# Designing a nanobody against YdaS, step by step

The target is YdaS, a DNA-binding transcriptional regulator of the Cro superfamily, from Pseudomonadota.

Target sequence: MRLKEYLDTLPRGERKRLAQKLGVSLSYLCQMASGVAHISPLRSVQIEKATSGVVPRQHTRADWRELWPELSELDSGTPVTQVKEEP

Starting nanobody, numbered sequentially along the chain: QVQLQESGGGLVQPGGSLRLSCAASGFTVRFMTMGWFRQAPGKEREFVAASISYFGRTNYADSVKGRFTISTDNAKNTVYLQMNSLNSGDTAVYYCAADFLAPDITRSPSKYNYWGQGTQVTVSS

In silico complex, binder last:
């Protein structure tokens, strides 16, 4: 699920609670969801954790394959946990 | 404001059937983890069943598998628990519970953020 879609599923008041959990303003959370604000690699992982994996880091950054090449290997169905061979 | 309201409890004979309902307001059932828990007198609250409609996930306690069915009516924003082949061990207060959307179901009552007030189910001997 994308971050904007996830925010639309939340009960009223829970967007603010998510923003507090991430250490950001509600306005900044909405800006990240709309694509106006940049989502750093660290914040991508924090969002994934705070949403219990419903919004995976791959859905918050276009360059995720360069940052986390091991996630491409998991998508190929190989249970690989090694970090070598990334270009 | 989030509210969960159970209904459909009552007195039933052994071997009988009962259908519990949980009407939700303040959120959309399709996008939540919805669960049923029960508590018999003098016992701790135990997991019965849960579903995540968005991901098509269901999970049942071993003691109710094949007898109980959880289902949702997204148009009515309501969750059901169909209980068949009831026995005296099923006598308890049944609680509807909800938690935020997740990819997997948790059985821990401490993980659920929203609770109904409960409905009594009594299986007479």
């Amino acid at each position: 699920m994308r971050l904007k879609e996830y925010l639309d599923t939340l009960p009223r008041g829970e967007r603010k609670r998510l923003a507090q959990k991430l250490g950001v303003s509600l306005s900044y959370l909405c800006q990240m969801a709309s694509g106006v604000a940049h989502i750093s690699p660290l914040r991508s992982v924090q969002i994934e954790k705070a949403t219990s994996g419903v919004v995976p880091r791959q859905h918050t950054r276009a360059d995720w394959r360069e940052l986390w090449p091991e996630l491409s290997e998991l998508d190929s169905g190989t249970p690989v946990t090694q970090v070598k061979e990334e270009p | 404001q989030v509210q969960l309201q159970e209904s459909g409890g009552g007195l039933v004979q052994p071997g009988g059937s009962l259908r519990l309902s949980c009407a939700a307001s303040g959120f959309t059932v399709r996008f939540m983890t919805m669960g049923w828990f029960r508590q018999a007198p003098g016992k701790e609250r135990e997991f019965v069943a849960a579903s995540i409609s968005y991901f098509g996930r269901t999970n049942y306690a071993d003691s109710v598998k094949g007898r109980f069915t959880i289902s949702t009516d997204n148009a009515k924003n309501t969750v059901y628990l169909q209980m068949n082949s009831l026995n005296s061990g099923d006598t308890a207060v049944y609680y509807c519970a909800a938690d935020f959307l997740a990819p997997d179901i948790t059985r821990s009552p401490s993980k659920y953020n929203y609770w109904g007030q409960g409905t009594q189910v009594t299986v007479s001997s």

All structures and outcomes here reflect how a prediction model sees the interface, not laboratory measurements.

## Step 1

What does L101K+Y114N do in CDR3? Predicted affinity decreases from that of the starting design, which remains our reference, the best design so far. Binder L101 rests against target M1 and V54, and binder Y114 hydrogen-bonds to target E14. The variant has no reliable pose. A charge beside those nonpolar residues may be unwelcome, but either change could be responsible.

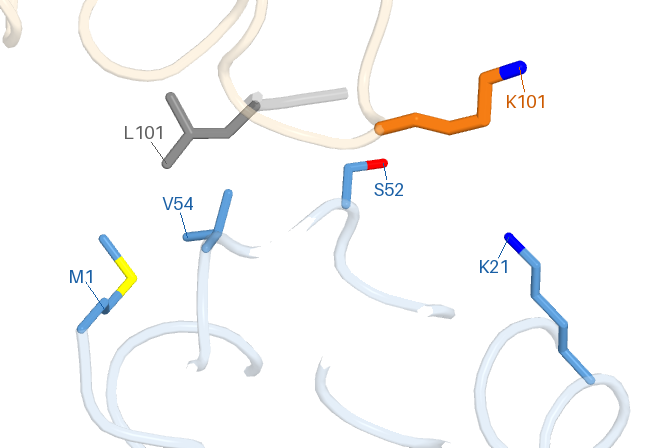
L101K is overlaid on the earlier pose near target M1 and V54, with the old side chain gray, the new orange and the target blue. These views use one predicted model apiece and draw its polar contacts as dashes; a bond that most other predictions lack is treated as absent in the text.

## Step 2

How does Y54V fare in CDR2? It underperforms in silico. The tyrosine lies against target M1, whereas the valine variant cannot be placed with confidence. A short, branched side chain may lack the necessary reach.

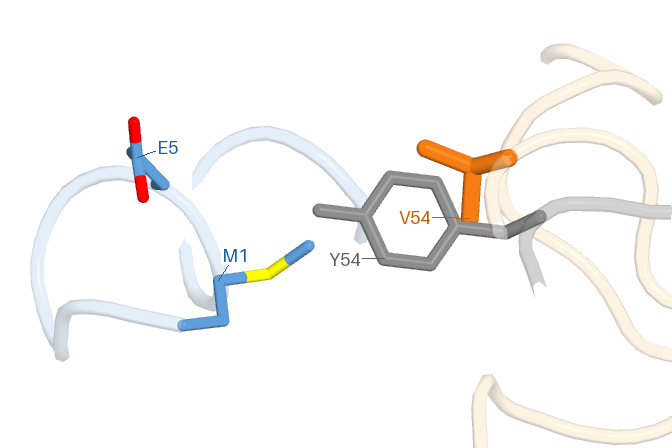
Y54V is shown beside target M1 and E5.

## Step 3

What follows from F31L+Y114W? Predicted affinity increases greatly, and this becomes the reference. In CDR1, leucine keeps phenylalanine's contact with target T9. In CDR3, tryptophan trades the hydrogen bond to target E14 for packing against P11 and E14, while binder F100 gains target L10. A broad ring plausibly suits proline's nonpolar face, though neither change is tested alone.

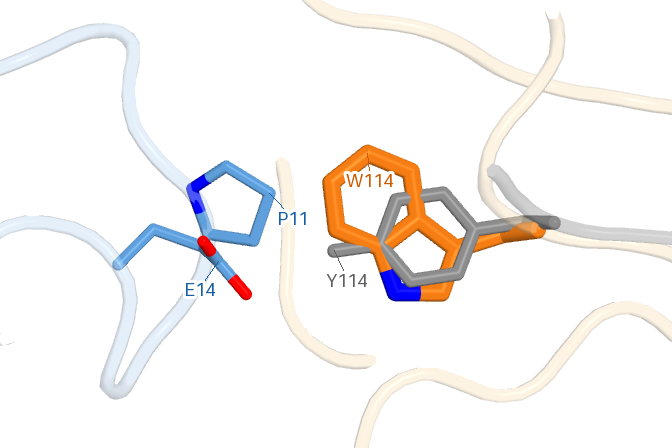
Y114W is shown with target P11 and E14.

## Step 4

What if two rings become aliphatic, with Y54L+F100V? The pair underperforms in silico. Binder L54 only grazes target M1, which binder F55 now contacts. Binder V100 keeps target L10 but loses P11 and E14. Reduced coverage at either position could explain the result.

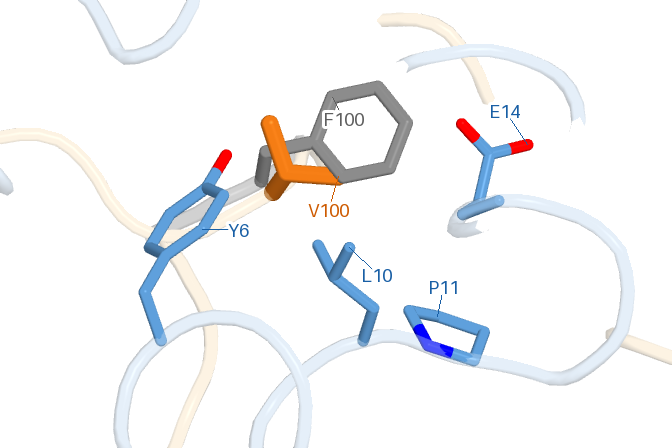
F100V appears near target L10, P11 and E14, with the old binder overlaid on the new pose.

## Step 5

Does F27M in CDR1 make a difference? Predicted affinity increases, so methionine joins the reference. Both side chains lie against target P11, while the binder's framework residue V2 loses its contact with that proline. These contacts do not explain the gain.

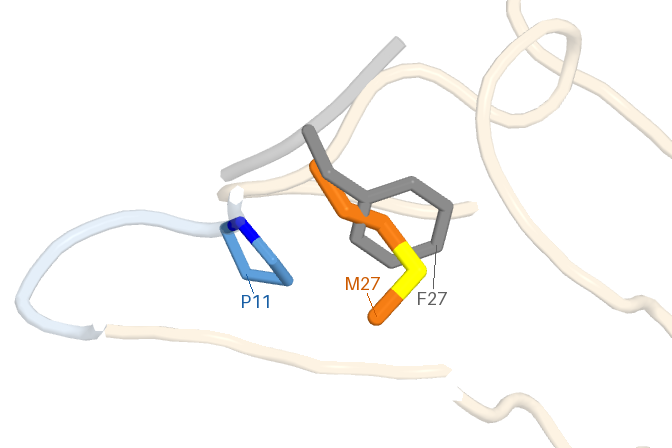
F27M is shown beside target P11.

## Step 6

How does M27F+F100H compare? It underperforms by a wide margin in silico. Binder F27 and V2 meet target P11 again, and binder G26 loses a backbone hydrogen bond to target R12. Binder H100 keeps target L10 and hydrogen-bonds to E14, but gives up packing against P11 and E14. The smaller, more polar ring may add to the cost of undoing step 5.

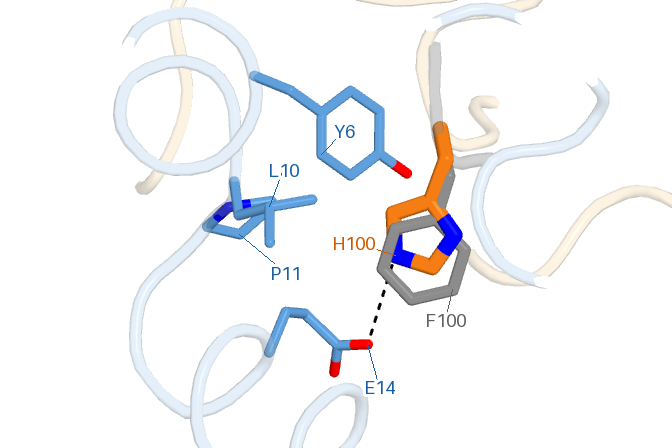
F100H is shown among target Y6, L10, P11 and E14.

## Step 7

What does P103W do in CDR3? Predicted affinity decreases. Proline touches target S52; tryptophan forms a backbone hydrogen bond with it and reaches target G53, T78, P79 and Q82. Binder D104 also bonds to target Q82, and binder V2 regains target P11. However, binder G26 and M27 lose target R12 and P11, respectively, which may outweigh the added contacts.

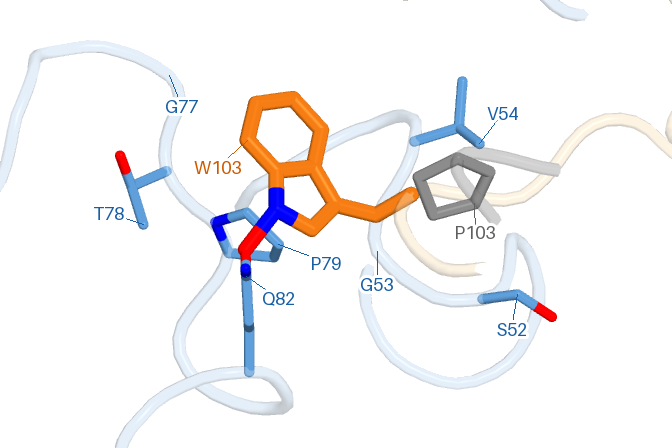
P103W is shown with target S52, G53, T78, P79 and Q82.

## Step 8

What happens when small residues grow, as in G26W+A102Y? Predicted affinity decreases sharply. In the reference, binder G26 bonds to the backbone of target R12, and binder A102 brushes target S52 and V54. The variant yields no trustworthy arrangement, perhaps because a ring crowds the interface or CDR1 needs glycine's flexibility.

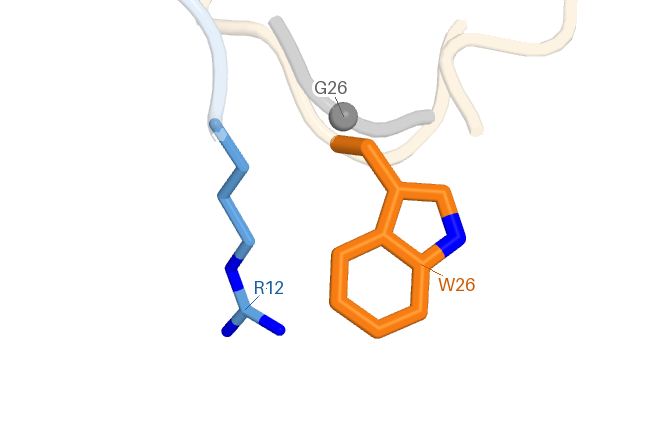
G26W is shown beside target R12.

## Step 9

And M27Q? It strongly underperforms in silico. Methionine rests on target P11, but with glutamine the binder's placement becomes uncertain. The side chains are similar in length, and phenylalanine also makes this contact, so nonpolar character probably matters here.

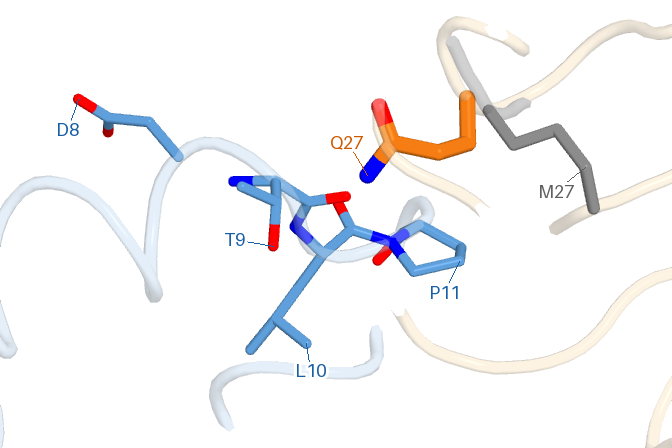
M27Q is overlaid on the earlier pose near target T9, L10 and P11.

## Step 10

Where does M32Q+P103L lead? It brings a large decrease in predicted affinity. The reference sets CDR1's M32 against target P11 and CDR3's P103 against target S52, while the variant has no dependable pose. Added polarity near the target proline or a looser CDR3 could be the cause.

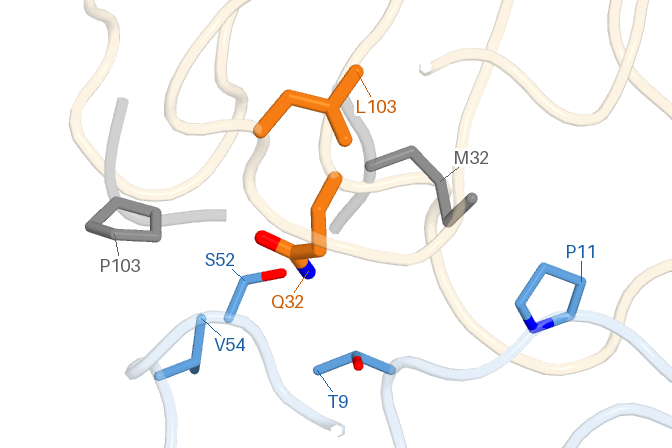
M32Q+P103L is overlaid on the earlier pose near target P11 and S52.

## Step 11

What does a positive charge do in Y54K? The variant underperforms in silico. Lysine keeps the contact with target M1 and replaces tyrosine's hydrogen bond to target E5 with a salt bridge; binder F55 also meets target M1. The charge pair may not repay the loss of the ring and the cost of shedding water.

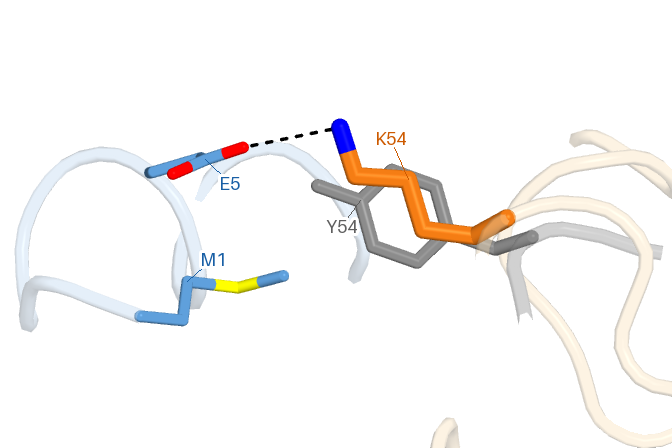
Y54K is shown with target M1 and E5.

## Step 12

How does CDR3 respond to L101P? Predicted affinity decreases steeply. Leucine sits against target M1 and V54, whereas the proline variant cannot be reliably positioned. Proline is shorter, restricts the backbone and lacks an amide hydrogen, so it may disturb both packing and loop shape.

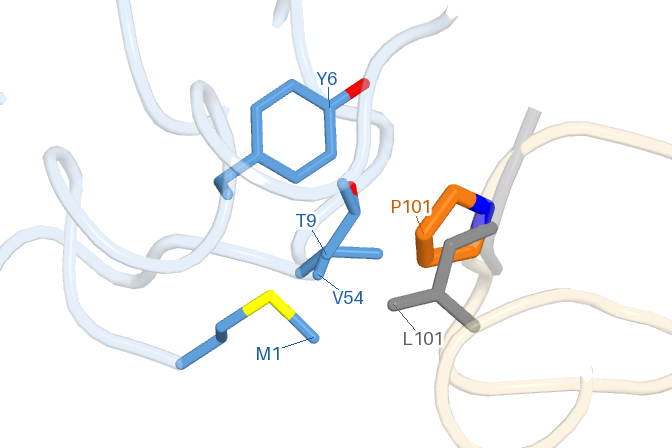
L101P is shown among target M1, Y6, T9 and V54.

## Step 13

What comes of F100W+P103W? The pair outperforms the reference in silico and replaces it. Binder W100 leaves target P11 but spans L10 and the helical residues E14, R17, L18 and K21, also hydrogen-bonding to E14. Binder W103 bonds backbone to backbone with target S52 and touches G53.

Elsewhere, the backbone of binder L101 bonds to target Y6 and binder V2 regains target P11, while binder G26 loses its bond to target R12 and binder M27 leaves target P11. Because P103W alone underperforms in step 7, the gain probably comes from F100W, by itself or through the pairing.

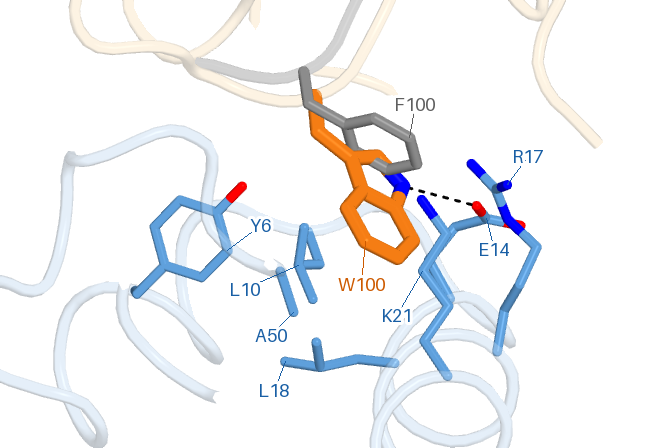
F100W is shown with target L10, E14, R17, L18 and K21.

## Step 14

What is the effect of L101S+K111D? It underperforms heavily in silico. Binder L101 contacts target M1, V54 and Y6, binder K111 has no consistent partner, and the variant's pose is unresolved. Lost leucine packing would fit steps 1 and 12, though the charge reversal may also contribute.

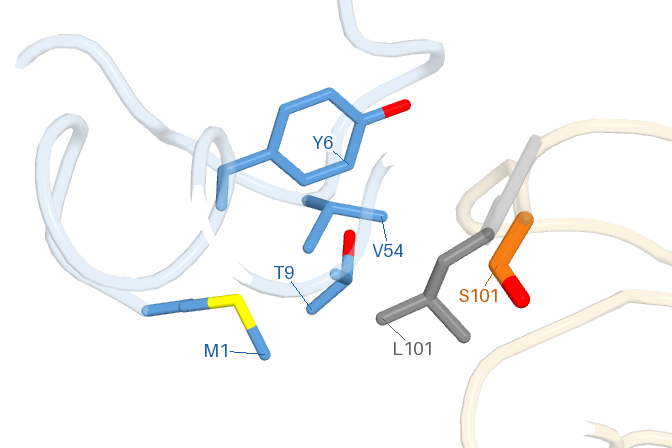
L101S is overlaid on the earlier pose near target M1, Y6 and V54.

## Step 15

How about G26T+A102W? Predicted affinity decreases greatly. Threonine loses glycine's glancing contact with target P11. Tryptophan presses on target S52, where alanine only skims T51, S52 and V54. The binder shifts, separating its V2 from target P11 and breaking its bond to target Y6. As in step 8, either position may be intolerant of bulk.

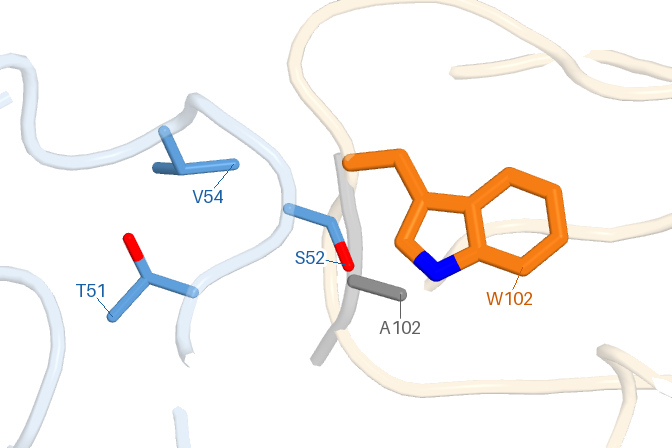
A102W is shown beside target T51, S52 and V54.

## Step 16

Does L31I+A102Q alter the picture? It underperforms in silico. Isoleucine keeps leucine's contact with target T9, and glutamine settles against target S52, which alanine only brushes. The contacts offer no clear reason for the decline.

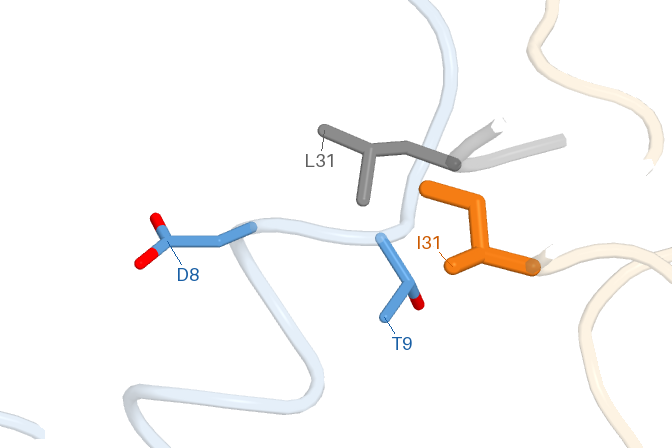
L31I is shown with target D8 and T9.

## Step 17

What results from L31Q+W100M? Predicted affinity decreases markedly. Glutamine still touches target T9, but methionine retains only packing against target L10 and E14. The bond from binder L101 to target Y6 disappears, while binder Y54 bonds to target E5 and binder W103 reaches target T78. Uncovering the helix may be costly, as may polarity at binder position 31.

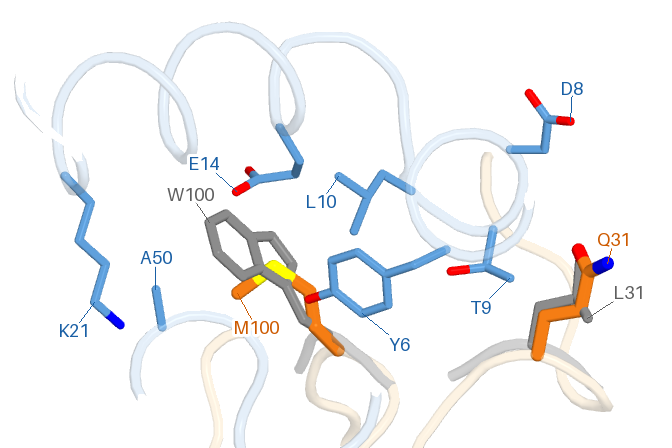
L31Q+W100M is shown near target T9, L10, E14 and K21.

## Step 18

How does the polar pair W100N+A102D perform? It falls far below the reference in silico. Asparagine keeps target L10 and E14, including the hydrogen bond, but loses R17, L18 and K21. Aspartate scarcely meets target S52 and V54. Again binder W103 gains target T78 and the bond to target Y6 breaks. Hydrogen bonding seems no substitute for coverage, although the added charge may hurt too.

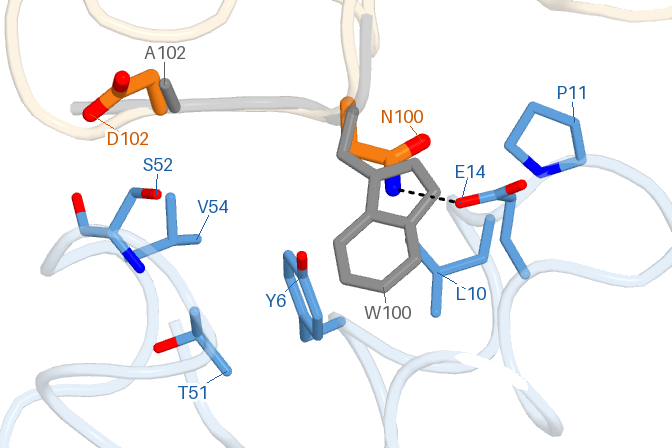
W100N+A102D is shown with target L10, E14, S52 and V54.

## Step 19

What about different rings, with L31F+W100H? Predicted affinity decreases substantially. Phenylalanine maintains the contact with target T9, while histidine touches and hydrogen-bonds to target E14 alone. Binder W103 gains target T78, and binder L101 loses its bond to target Y6. Histidine may be too small to span the helix, but its effect is not separated from that of L31F.

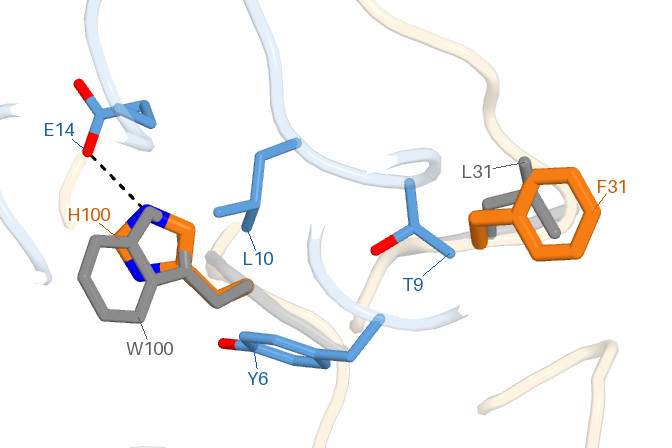
L31F+W100H appears near target T9, L10 and E14, with the old binder overlaid on the new pose.

## What the predictions favor

The best design overall comes from step 13. It carries F27M+F31L+F100W+P103W+Y114W, far outperforms the start in silico and has a confidently predicted interface.

Final sequence: QVQLQESGGGLVQPGGSLRLSCAASGMTVRLMTMGWFRQAPGKEREFVAASISYFGRTNYADSVKGRFTISTDNAKNTVYLQMNSLNSGDTAVYYCAADWLAWDITRSPSKYNWWGQGTQVTVSS

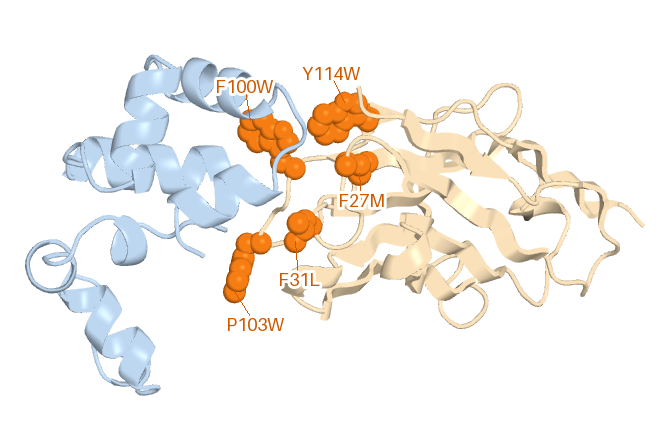
The whole final complex shows the target in pale blue and the binder in pale orange, with side chains that differ from the start as orange spheres.

The predictions favor broad, largely nonpolar coverage of this target. At binder position 100, they prefer tryptophan, which can lie along the target helix from E14 to K21 while donating a hydrogen bond. Binder L101 supplies a hydrophobic side chain for target M1 and V54, supported by the binder's aromatic Y54 and F55.

Binder W114, M32 and V2 surround target P11, and binder L31 covers target T9. Methionine is the preferred residue tried at binder position 27, though its contact is absent from the final model. Binder W103 meets the target loop at S52 and G53, but is favored only alongside W100.

The predictions discourage smaller residues at binder position 100, polar residues or proline at 101, glutamine at 27 and loss of the ring at 54. They also favor keeping G26 and A102 small, although that advice, like much of the rest, rests on paired changes. An extra salt bridge or hydrogen bond does not by itself ensure higher predicted affinity, particularly when existing packing is given up.